The target was the PTS HPr component phosphorylation site from Clostridia.

Target sequence: MYCTDIFLPNLEDVKNFVDMTSKYKSLPINLVSDKYVIDAHSIIGIISLDITKPIALKIDSEDVPQSFLVDIEPYIYKNA

Starting nanobody, numbered sequentially along its chain: QVQLVESGGGLVQAGGSLRLSCAASGSIFPMSAMGWYRQAPGKQRDFLAVIKPNGEAMYADSVKGRFTISRDNAKNTAYLQMNSLKVEDTAVYYCAAHRLASPPEEYWGQGTQVTVSS

All structures and effects on binding were computed from models of the interface, and none was measured.

The first design made the CDR3 edit H98F, where histidine had rested against the target's I44 and G45. The complex was predicted to hold together more tightly than the starting one, so this became the current lead. F98 kept those contacts and reached target I38 and S48, probably because a larger, nonpolar ring suited this mostly hydrophobic patch. Binder A60 also met target K15, and binder S102 hydrogen-bonded to the target's K35 backbone.

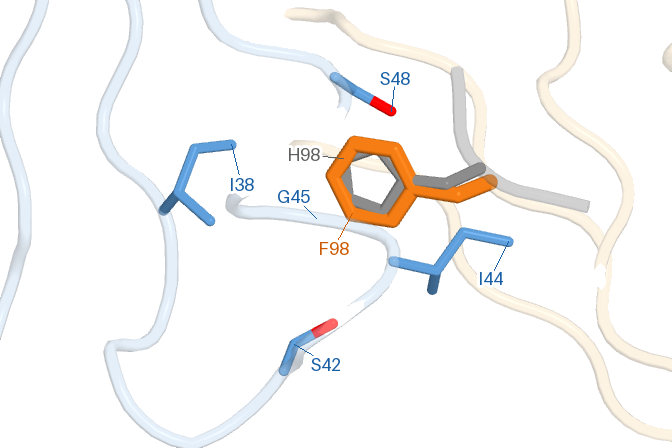
H98F beside target I38, I44, G45 and S48, with the old side chain gray, the new one orange and target residues blue. In every panel, a dashed line is a polar contact in that particular model; a bond that most other predictions lack is treated as absent in the text.

The next design paired Y59L with F98R. Y59, in CDR2, had only grazed target L11 and E12, while F98 covered the patch around I44. In silico, affinity fell far below the current lead's. No reliable pose emerged. Burying a charge among isoleucines was a plausible cause, though Y59L could have contributed.

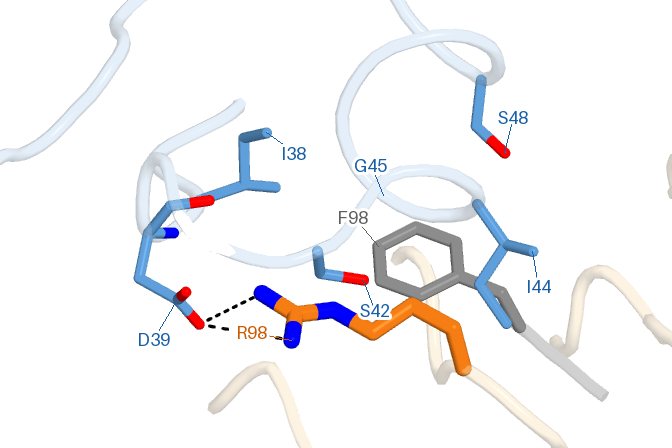
F98R near target I38, D39, I44 and G45.

L100I and E106N changed two CDR3 residues: L100 had leaned on target Y36 and I38, and E106 had hydrogen-bonded to target S42. Predicted affinity decreased sharply. I100 kept the leucine's partners, but N106 made no stable contact, and framework F47 lost target L11 and I47. Either the missing hydrogen bond or isoleucine's different branching might have unsettled the fit.

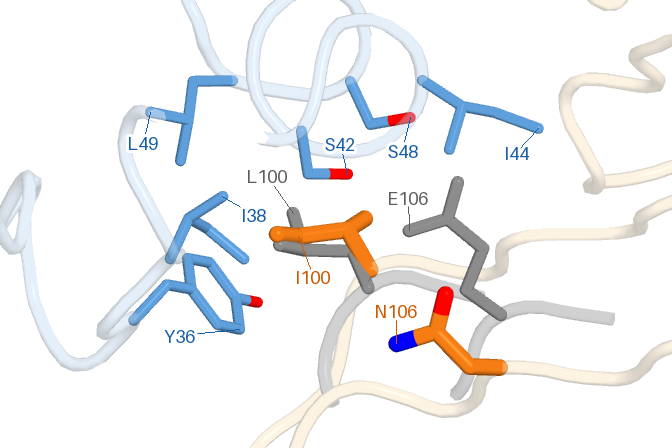
L100I and E106N with target Y36, I38 and S42.

G35A added a methyl group in CDR1, where glycine had brushed target I44. The binder bearing it was expected to stick about as well as the current lead, and the edit was not kept. A35 met I44 while binder V50 lost it, suggesting that one contact had simply replaced another.

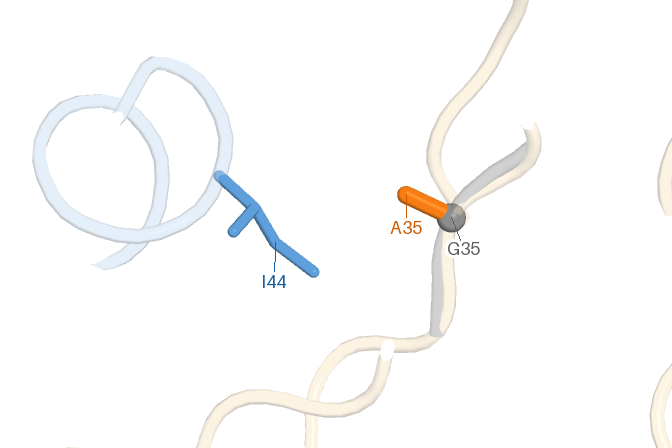
G35A beside target I44.

Y59T and F98Y altered the tyrosine skimming target L11 and E12 and the ring covering target I38, I44, G45 and S48. The complex was modelled as about equally tight, leaving the current lead in place. Y98 kept all but I38, and T59 grazed L11. Position 98 appeared to tolerate a similar ring with an added hydroxyl.

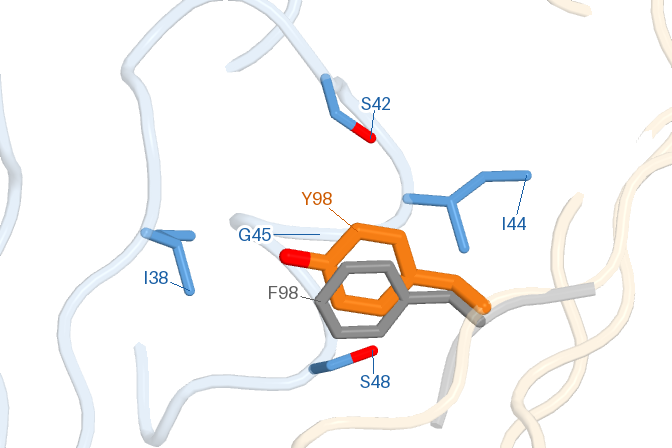
F98Y with target I38, I44, G45 and S48.

L100I returned with A101V, replacing the leucine against target Y36 and I38 and an alanine at the edge of Y36. The calculations pointed to much lower affinity. I100 traded target I38 for S48, V101 remained peripheral, and binder A60 lost target K15. Adjacent β-branched residues may have strained the loop.

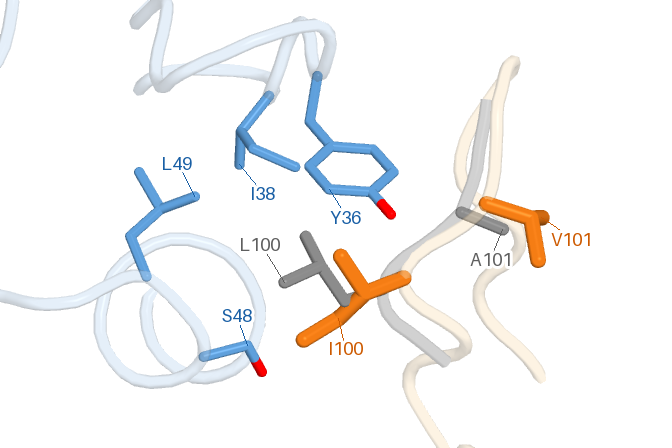
L100I and A101V near target Y36, I38 and S48.

P104N replaced a CDR3 proline lying against target I38. The variant's predicted affinity decreased. N104 hydrogen-bonded to the target's V37 backbone but gave up I38, and binder F47 and V50 lost target I47 and I44, respectively. The polar bond apparently could not repay the loss of proline's nonpolar contact and rigidity.

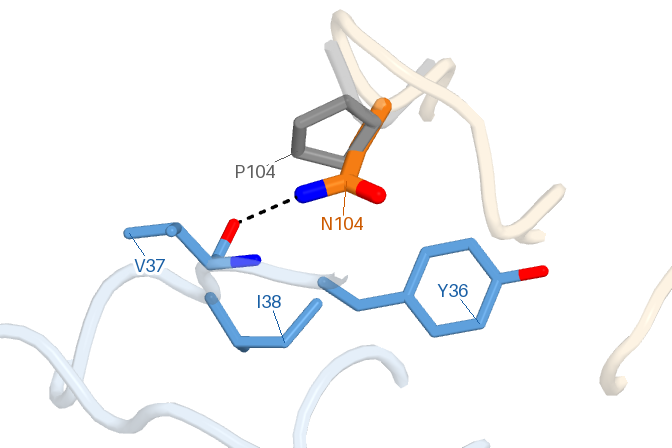
P104N beside target V37 and I38.

F98W and P104K changed two residues that shared target I38, with F98 also covering I44, G45 and S48. This binder was predicted to stick far less well than the current lead. It could not be placed with confidence. Tryptophan may have been too bulky, or lysine too flexible and polar to stand in for proline.

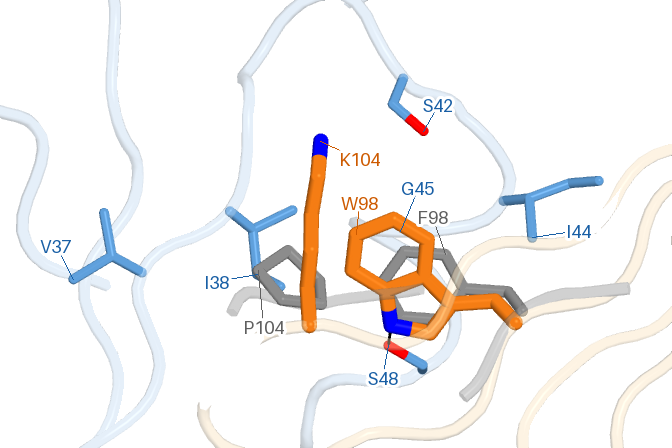
F98W and P104K near target V37, I38 and I44.

M58K and F98V replaced a CDR2 methionine touching target L11 and the ring over the I44 patch. The modelled complex was much weaker. The pose shifted, V98 reached only I44, and K58 took over binder K52's contact and backbone hydrogen bond with target I47. Valine was probably too small to fill the patch, although the new lysine could also have driven the shift.

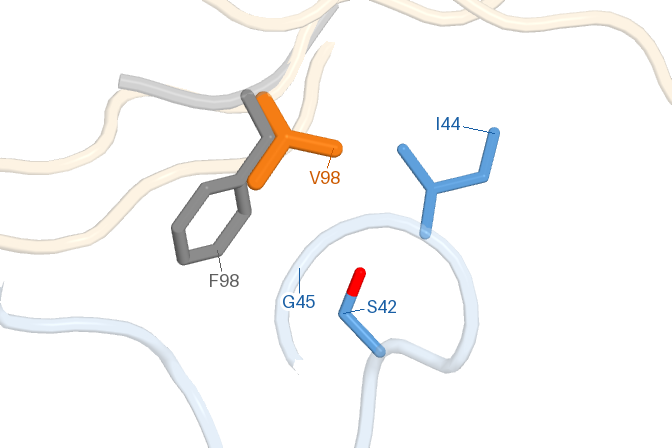
F98V near target S42, I44 and G45, with the old binder laid onto the new pose.

A101I and P104L enlarged an alanine that skimmed target Y36 and a proline that touched target I38. In silico, the pair lowered affinity steeply. No dependable pose was found. Both edits were hydrophobic, so crowding or a change in loop shape seemed likelier than a mismatch in polarity.

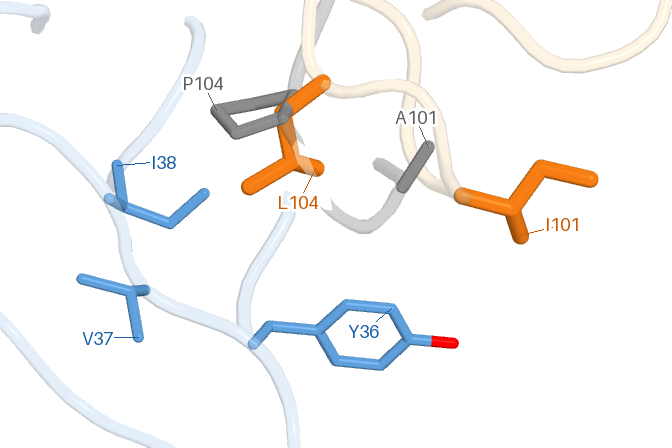
P104L and A101I near target Y36 and I38, with the variant laid onto the earlier design's pose.

G35K, Y59Q, L100Y and E106T came together. G35 had grazed target I44 and Y59 target L11 and E12; L100 had met target Y36 and I38, and E106 had bonded to target S42. Computed affinity dropped heavily. With no trustworthy pose, the cause stayed open, though a lysine beside I44 was one suspect.

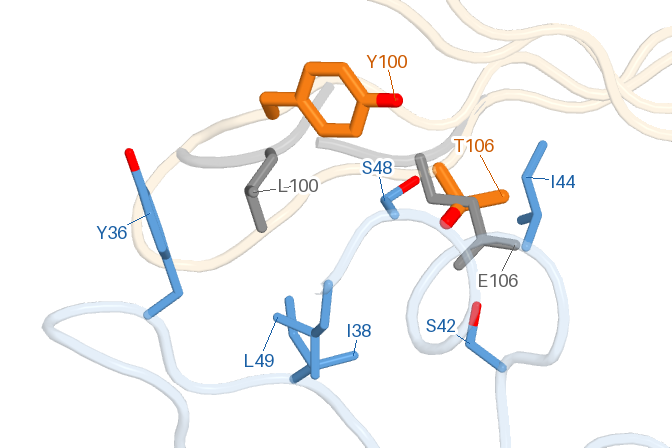
L100Y and E106T near target Y36, I38 and S42, with the variant laid onto the earlier design's pose.

K52R and E106Y changed two hydrogen-bonding residues. K52, in CDR2, had lain against target I47 and bonded to its backbone, while E106 had bonded to target S42. The binder bearing both was predicted to stick better and became the current lead. R52 kept the lysine's interactions and added target L11; Y106 kept its bond and settled against S42 and I44. Binder M58 also reached target V14 and K15, although binder F47 lost L11 and I47. Both edits plausibly helped by covering more surface while preserving a polar anchor, but neither was tested alone.

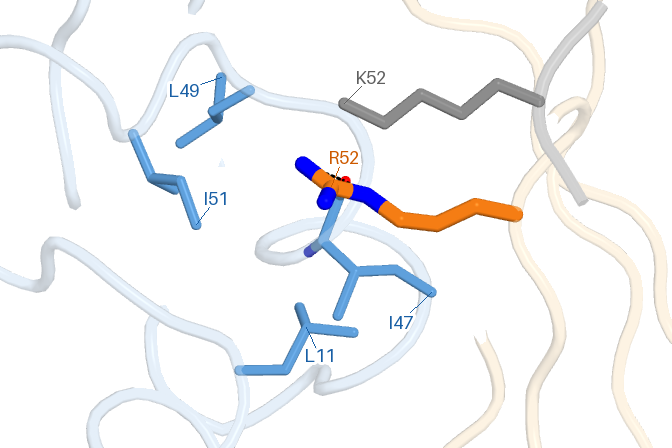
K52R beside target L11 and I47.

R52K, F98I, S102P and Y106H followed. On the target, R52 had engaged L11 and I47, F98 the I44 patch, S102 the K35 backbone, and Y106 both S42 and I44. The complex was predicted to be far looser than the current lead's. K52 kept only L11, I98 lost I38 and G45, P102 rested on target Y36, and H106 kept only I44. The hydrogen bonds at 52, 102 and 106 had all gone, which likely compounded the reduced coverage.

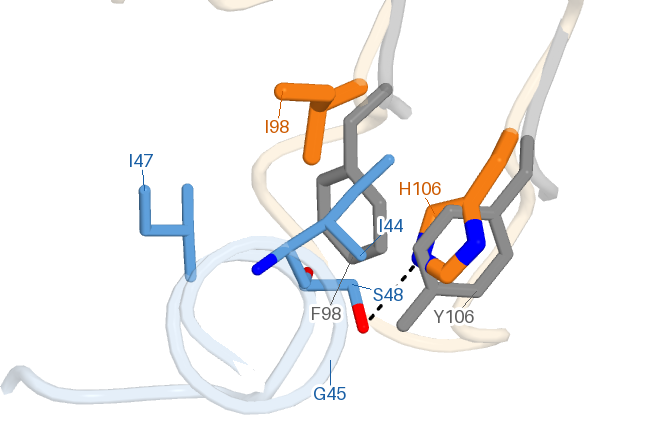
F98I and Y106H near target I44, G45 and S48, with the old binder laid onto the new pose.

R52F and S102Q replaced the residues bonded to the target backbone at I47 and K35, respectively. In the model, affinity fell a long way. The binder's position was too uncertain to read contacts from. Phenylalanine's side chain could not donate arginine's hydrogen bond, a possible cause that was not separated from S102Q.

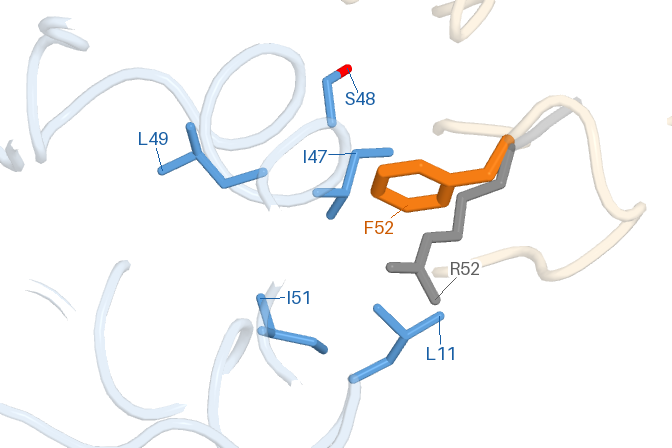
R52F near target L11 and I47, with the variant laid onto the earlier design's pose.

R52G, A96L, A97Q and L100W changed the arginine on target L11 and I47, two CDR3 alanines bordering target I44, and the leucine on target Y36 and I38. Predicted affinity decreased greatly. No credible pose remained. Removing the arginine while adding bulk along CDR3 could have spoiled the fit in several places.

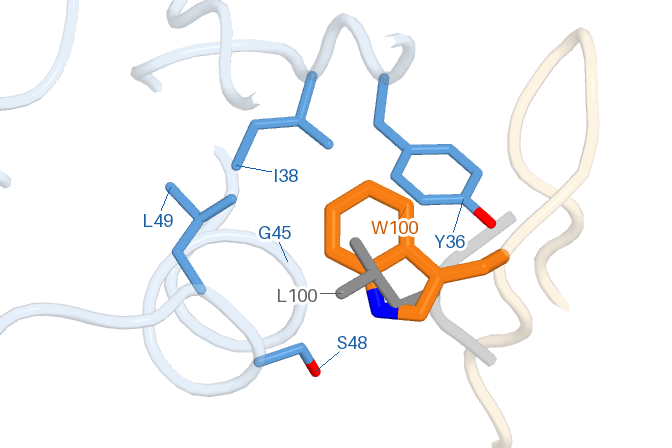
L100W near target Y36, I38 and S48.

M34L and L100V altered a CDR1 methionine with little contact to target I44 and the leucine against target Y36 and I38. This binder was expected to stick much worse than the current lead. L34 stayed marginal, while V100 exchanged target I38 for S48. The small contact changes did not explain so large a drop, but it echoed the L100I designs and hinted that β-branching suited this position poorly.

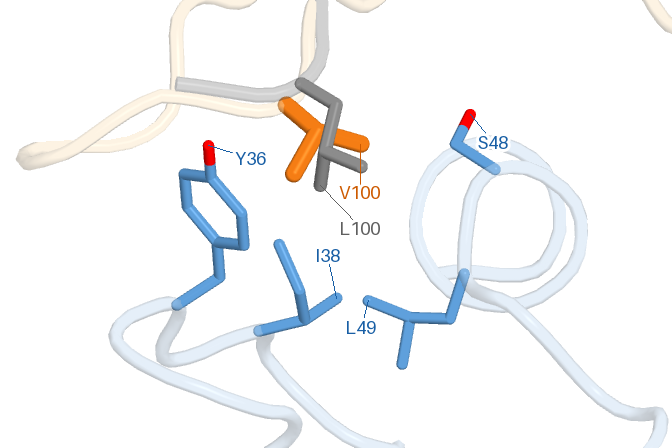
L100V with target Y36, I38 and S48.

A96Q, F98L, L100W and S102D were combined. On the target, A96 had skimmed I44, F98 had covered the surrounding patch, L100 had met Y36 and I38, and S102 had bonded to the K35 backbone. The computed complex was much less tight. Q96 reached I44 and W100 added target S48 and L49, but L98 only brushed its patch, D102 made no lasting contact, and binder R52 no longer lay against target L11 and I47. The added bulk apparently could not compensate for loosening these anchors.

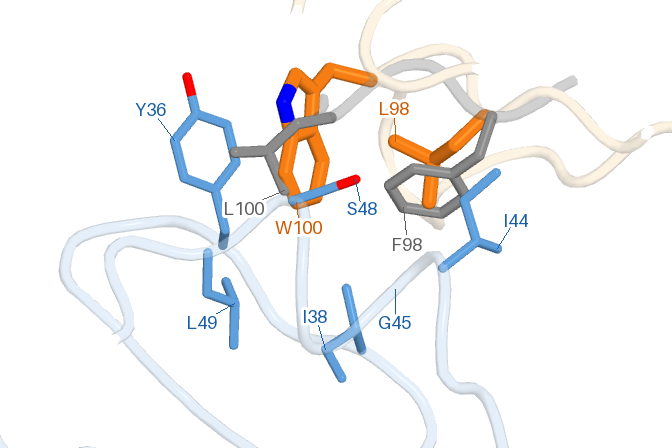
L100W and F98L with target Y36, I38, I44 and L49.

Another design combined S32N, M34F, M58V and S102I. In CDR1, S32 had made no stable contact and M34 had grazed target I44. M58 had touched target L11, V14, K15 and I43, and S102 had bonded to the target's K35 backbone. In silico, affinity rose, making this the current lead. I102 lay against target K35 and Y36, V58 kept L11 and K15, and N32 and F34 were peripheral. Binder K64 gained a salt bridge with target E12, while binder Y106 lost its hydrogen bond to target S42. Nonpolar contact at 102 and the charge pairing may have helped, but no edit could be credited individually.

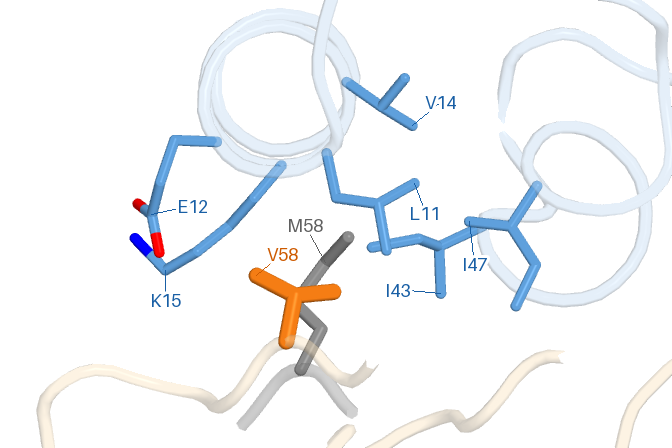
M58V with target L11, V14, K15 and I43.

A57E and I102R replaced a CDR2 alanine at the edge of target L11 and the isoleucine against target K35 and Y36. Predicted affinity decreased relative to the current lead. E57 remained marginal, while R102 kept both contacts and hydrogen-bonded to the K35 backbone. The contacts did not explain the decline; a positive charge beside K35 or an acid near L11 might have been responsible.

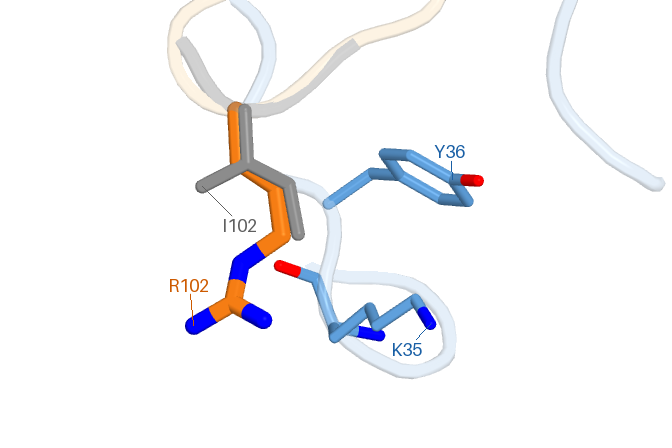
I102R beside target K35 and Y36.

The best design overall carried S32N, M34F, K52R, M58V, H98F, S102I and E106Y. It had a confidently modelled interface and was predicted to bind far better than the starting nanobody.

Final sequence: QVQLVESGGGLVQAGGSLRLSCAASGSIFPMNAFGWYRQAPGKQRDFLAVIRPNGEAVYADSVKGRFTISRDNAKNTAYLQMNSLKVEDTAVYYCAAFRLAIPPEYYWGQGTQVTVSS

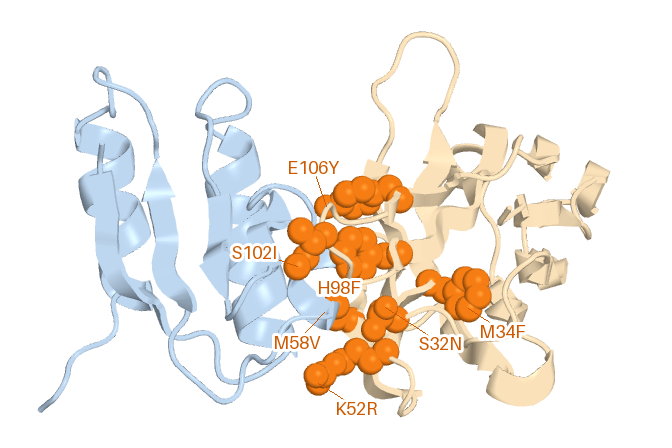
The final complex, with the target pale blue, the binder pale orange and side chains that differ from the start as orange spheres.

The predictions favored nonpolar coverage of the target's helical I43, I44 and I47 and its strand residues Y36 and I38. Binder F98, the only edit to improve predicted binding alone, spanned I38, I44, G45 and S48, supported around the helix by binder A33, F47, V50 and Y106. Tyrosine seemed tolerable at 98, whereas aliphatic residues, arginine and tryptophan appeared only in much weaker combinations.

The models also favored a long hydrogen-bond donor at binder position 52, with arginine reaching target L11 and the I47 backbone. At the rim, the best design placed binder V58 against target L11 and K15 and binder I102 against target K35 and Y36, while framework D61 and K64 formed salt bridges with target K15 and E12, respectively.

Binder L100 and P104 looked best left alone: every design that replaced either was predicted to be weaker, although only P104N was tested in isolation. The predictions argued against adding charge to the hydrophobic center, crowding CDR3, or trading a well-fitted nonpolar contact for a hydrogen bond.